# Substitutions in a minibinder against LSm3

The target was the U6 snRNA-associated Sm-like protein LSm3 from Saccharomycetales.

Target sequence: MSESNSTSSEPLDLIRLCLDEQVFVKLRGSREMVGKLHAYDMHCNMVLSDATETIFYTEQDSPEIKSRTKKSDMVFIRGDSVILVSDAANV

Starting binder sequence: SLISAFRKALGRPLPPPVAIVARRLSPEEIELDFEDEDGRTATVRVPVKDIPTKEEYAEVYRELLREARRRYGDRGEAIAATLLYILERTRENQ

All structures and effects on binding described here were computed, and none was measured.

## 1. Mutant P16→W/V21→I

In the starting binder, the backbone of loop residue P16 hydrogen-bonded to target R78, while V21, in the first strand, lay against target S72 and V75. Replacing both was predicted to destabilize the complex, so the starting design remained the parent. The mutant could not be placed reliably on the target. Added bulk may have disturbed the strand or the loop leading into it, but neither substitution could be blamed alone.

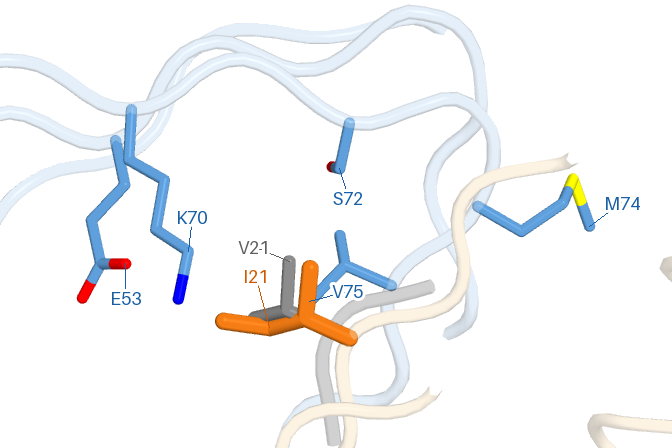
Binder V21→I near target K70, S72 and V75, with the old side chain gray, the new one orange and target residues blue. The close-ups each come from a single predicted structure, whose polar contacts are dashed; only those that persist from model to model count as bonds in the text.

## 2. Mutant R24→M/D33→P

Binder R24 made a backbone hydrogen bond to target D73, and D33, in the binder's second strand, formed a salt bridge with target K70. This mutant was far inferior by the score and was discarded. No dependable model of its complex emerged. Proline lacks both the charge of aspartate and the amide hydrogen used in strand pairing, making it a plausible cause, although R24→M may have contributed.

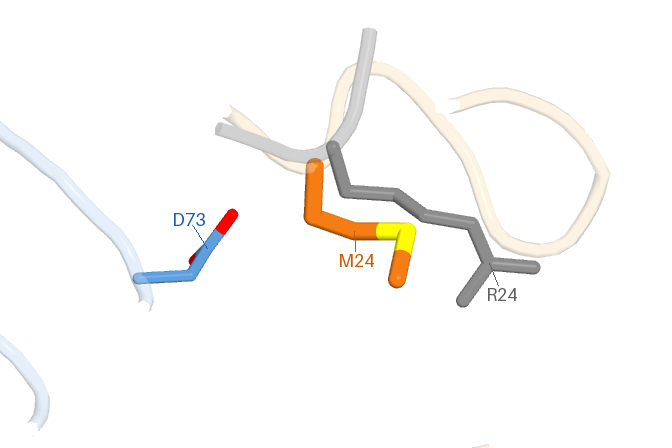
Binder R24→M beside target D73, with the mutant laid onto the parent's pose.

## 3. Mutant A19→L/I86→S

A19, in the binder's first strand, only grazed target M33, V75, F76 and I77, whereas I86, in its third helix, rested on target M74 and F76. Together, the substitutions were predicted to destabilize the complex severely, and the parent was kept. The binding arrangement became uncertain. Leucine might have crowded the strand, or the small, polar serine might have left a hydrophobic patch poorly covered.

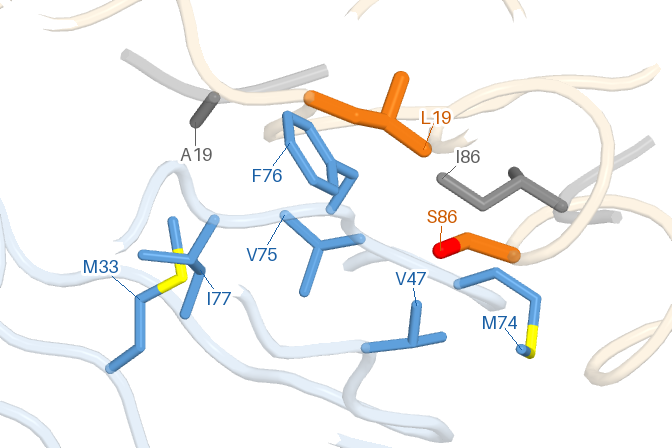
Binder A19→L/I86→S superimposed on the parent's pose, among target M33, V47, M74, V75, F76 and I77.

## 4. Mutant E35→V

On the binder's second strand, E35 formed salt bridges with target R31 and K70 but also lay near the negative charge of target E53. Valine proved far superior by the score, and this mutant became the parent. V35 packed against target R31, and binder R23 gained contact with target S72. Relief of charge repulsion, together with valine's preference for β-strands, probably outweighed the lost salt bridges. The hydrocarbon portion of an arginine side chain can also serve as a surface for a nonpolar neighbor.

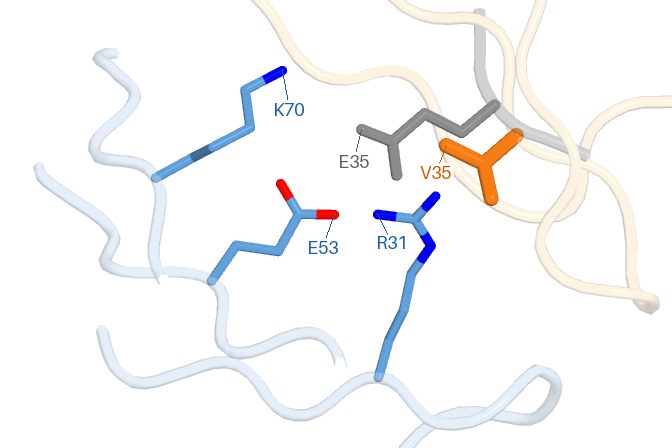
Binder E35→V with target R31, E53 and K70.

## 5. Mutant E31→H

Binder E31, also on the second strand, had only marginal contact with target K70. Histidine here was predicted to destabilize the complex greatly and was not retained. The mutant had no well-defined position on the target. Losing a negative charge near the lysine may have mattered, but so slight a contact did not explain the size of the effect.

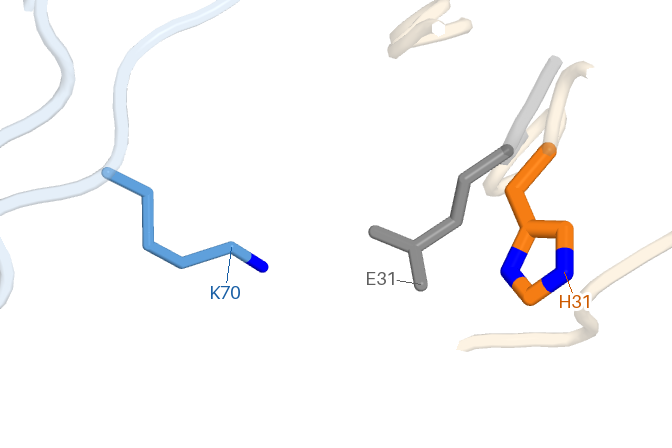
Binder E31→H next to target K70.

## 6. Mutant P17→Q/T90→Y

The backbone of binder loop residue P17 hydrogen-bonded to target R78, while T90, in the third helix, brushed target D73 and M74. By the score, the double mutant was far inferior, leaving the parent in place. Its contacts could not be assigned with confidence. A loop loosened by the loss of proline and crowding by the large tyrosine ring were both possible explanations.

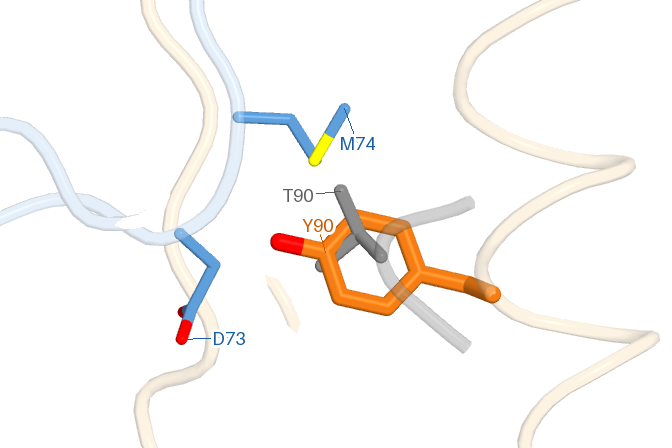
Binder T90→Y near target D73 and M74, with the mutant overlaid on the parent's pose.

## 7. Mutant V21→R

In the parent, first-strand V21 packed against target V75. Arginine left the predicted stability about the same and was not adopted. R21 formed a salt bridge with target E53 and lay against target K70 and V75. However, binder V18, R23 and V35 lost their packing with target S81, S72 and R31, respectively, suggesting that gains and losses roughly cancelled.

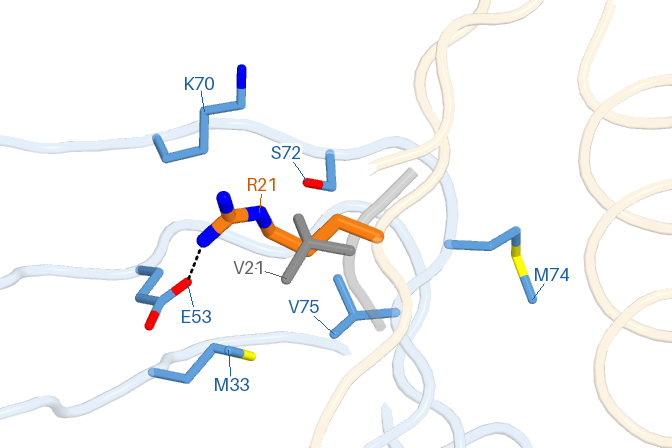
Binder V21→R among target E53, K70, S72 and V75.

## 8. Mutant N93→R

N93, near the end of the binder's third helix, scarcely reached target D73 and M74. The substitution was predicted to stabilize the complex and joined E35→V in the new parent. R93 made a salt bridge with target D50 and packed against target D73 and M74, although binder D33 now lay near the like charge of target E53. The longer side chain probably helped by carrying a positive charge to an acidic region beyond the reach of asparagine.

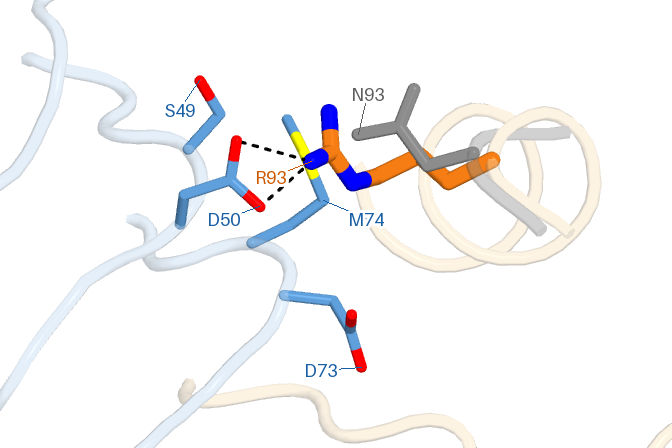
Binder N93→R with target S49, D50, D73 and M74.

## 9. Mutant R23→Q

R23, in the binder's first strand, leaned on target S72. The glutamine mutant was far inferior by the score, so arginine stayed. No trustworthy binding geometry was obtained. Contact with target S72 alone did not account for this result, since mutant 7 had lost it without an overall penalty. The charge or length of arginine may have mattered in another way.

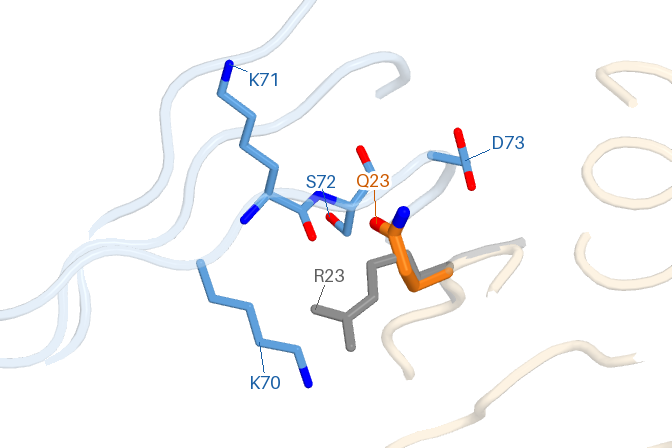
Binder R23→Q alongside target K70, K71, S72 and D73.

## 10. Mutant Y57→Q/T82→A

Y57, in the binder's second helix, made no consistent contact with the target, while T82, in the third, sat against target F76. This pair was predicted to stabilize the complex, and both substitutions were carried forward. Q57 still lacked a steady target partner, and A82 kept the contact with F76. Elsewhere, binder Y85 regained the hydrogen bond and packing with target H38 seen in the starting design, and binder R93 added a salt bridge to target D73. Binder D33 was also no longer close to target E53.

Alanine is smaller than threonine and more favorable in a helix, so it may have let the helix settle better on the target. Its effect could not be separated from that of Y57→Q.

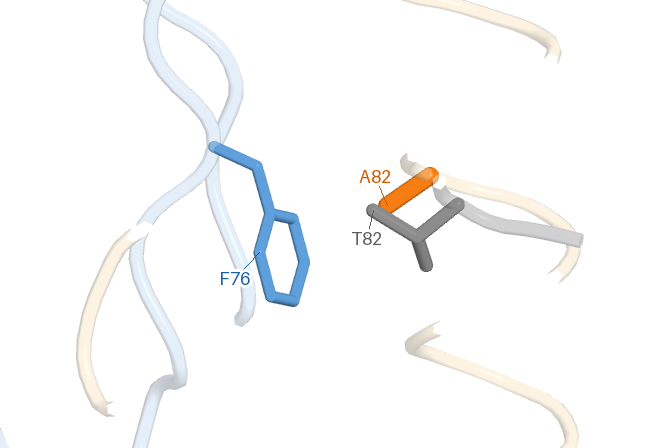
Binder T82→A against target F76.

## 11. Mutant V21→R/R93→N

The parent's V21 contacted target V75, and its R93 formed salt bridges with target D50 and D73 while resting on M74. The mutant was inferior by the score and was set aside. N93 hardly reached target D73. R21 paired with target E53 and packed against target V75 and the like-charged K70, while binder R23, E31 and V35 lost contacts. Because V21→R alone had been neutral in an earlier parent, removal of R93 was the likelier cause.

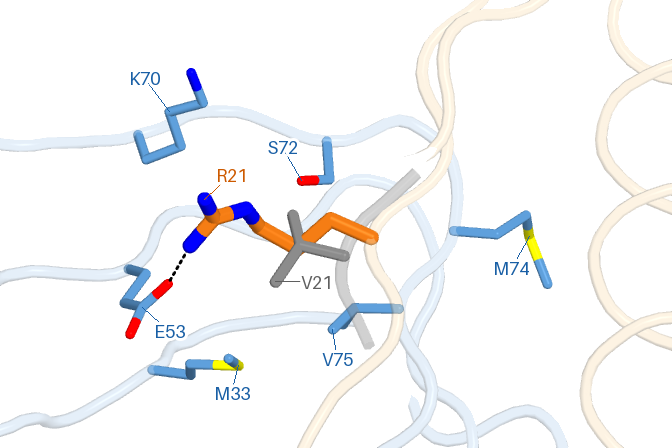
Binder V21→R near target E53, K70, M74 and V75.

## 12. Mutant P16→A

Binder P16 engaged target R78 through the loop backbone. With alanine, the design was about equal by the score, and the parent was retained. The hydrogen bond persisted, binder Y85 gained contact with target A39, and binder R23 lost contact with target S72. A main-chain interaction apparently did not require the proline ring.

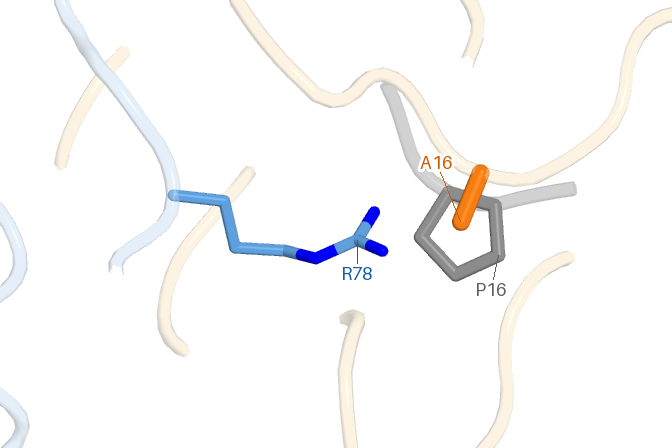
Binder P16→A beside target R78.

## 13. Mutant V35→E

This substitution returned second-strand V35, which packed against target R31, to the starting glutamate. The reversion was predicted to destabilize the complex, so valine remained. E35 recovered its salt bridges with target R31 and K70, along with its proximity to target E53. Binder E31 lost its own bridge to K70, and binder R23 no longer packed against target S72. As in mutant 4, an acid here seemed to cost more than its salt bridges returned.

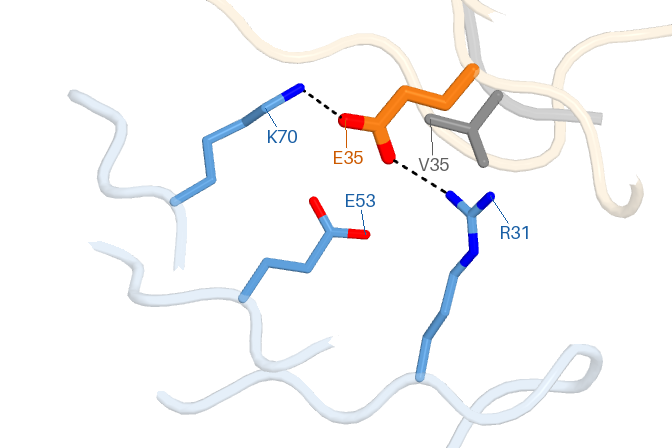
Binder V35→E among target R31, E53 and K70.

## 14. Mutant V21→R/T90→L

Binder V21 lay against target V75, and third-helix T90 now touched target D73. Predicted stability was essentially unchanged, and neither substitution was kept. L90 reached target M74 as well as D73. R21 bridged to target E53 but approached the positive charges of target R31 and K70. Binder E37 gained a salt bridge with target R78, whereas binder V18 and R23 lost packing. These changes may have offset one another.

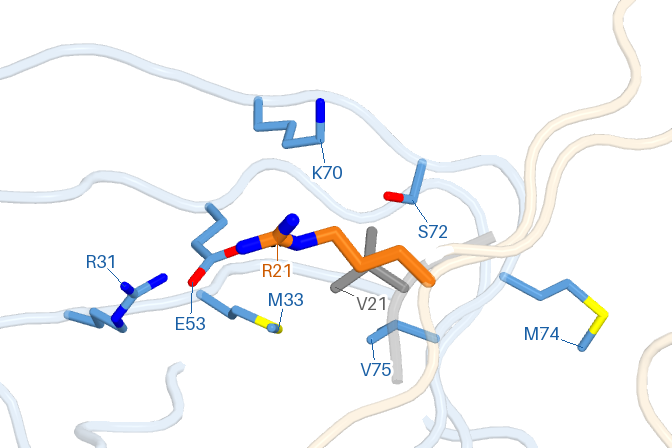
Binder V21→R with target R31, E53, K70 and V75.

## 15. Mutant D33→E

From the binder's second strand, D33 formed a salt bridge with target K70. The longer acid was comparable by the score and did not replace it. E33 preserved the bridge but came near target E53. Binder E31 lost its attraction to K70, while binder R23 was relieved of repulsion from that lysine. Either acid appeared adequate at position 33.

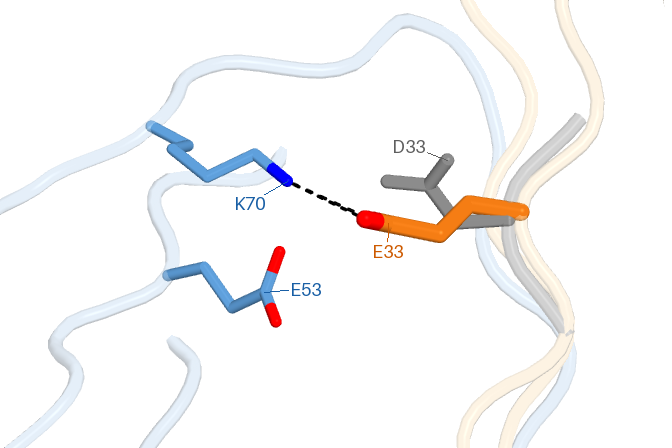
Binder D33→E near target E53 and K70.

## 16. Mutant P16→A/D33→E

In the parent, the P16 backbone bonded to target R78, and D33 paired with target K70. Combining the substitutions was predicted neither to stabilize nor to destabilize the complex appreciably, and the parent stood. Both interactions survived, with E33 again near target E53. Binder Y85 gained contact with target A39, and binder E31 lost its bridge to K70. These individually neutral changes showed no sign of cooperating.

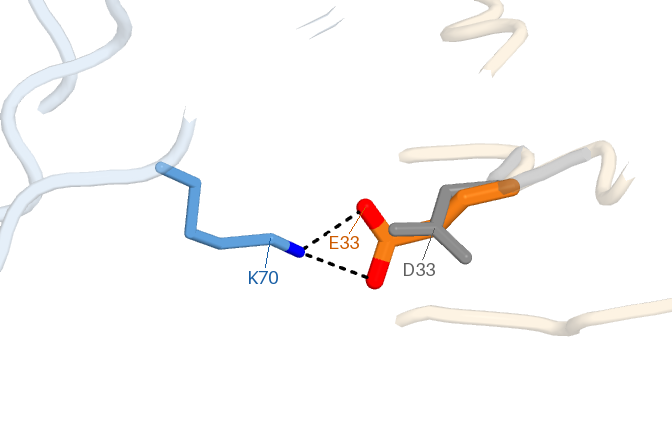
Binder D33→E beside target K70.

## The final design and what the predictions favored

The best design was mutant 10, which carried E35→V/Y57→Q/T82→A/N93→R. It was far superior to the starting design by the score, and its interface was modelled with confidence.

Final binder sequence: SLISAFRKALGRPLPPPVAIVARRLSPEEIELDFVDEDGRTATVRVPVKDIPTKEEQAEVYRELLREARRRYGDRGEAIAAALLYILERTRERQ

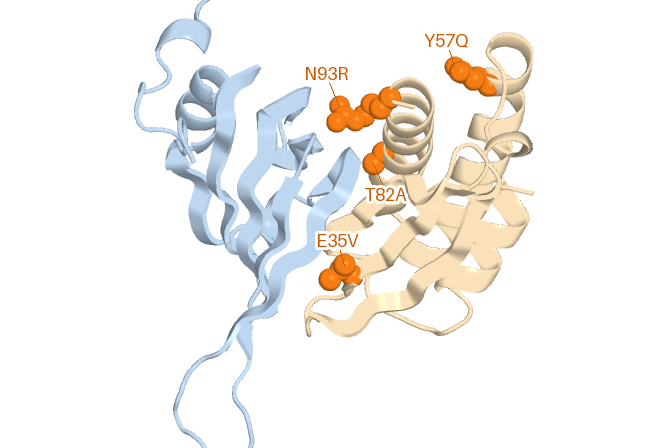
The whole final complex, with the target pale blue, the binder pale orange and side chains that differ from the start shown as orange spheres.

The predictions favored a binder that paired a strand with the target's backbone and covered the adjacent hydrophobic surface with a helix. Binder V18, I20 and A22 made main-chain hydrogen bonds along target R78, F76, M74 and D73. On the helix, small A82 and hydrophobic I86 met target F76, aromatic Y85 engaged target H38 and V47, and I86 and R89 covered target M74. The benefit of A82 was seen only together with Q57.

Around this core, the clearest preferences were for nonpolar valine at binder position 35, against target R31, and a long, positive side chain at position 93, reaching target D50 and D73. The predictions also favored keeping binder R23 and E31, while tolerating alanine at 16, arginine at 21 and either acid at 33.

They argued against glutamate at binder position 35, glutamine at 23 and histidine at 31. On the weaker evidence of double mutants, they also discouraged proline within the second strand, a small polar residue at 86, and bulky residues such as tryptophan at 16, leucine at 19 or tyrosine at 90.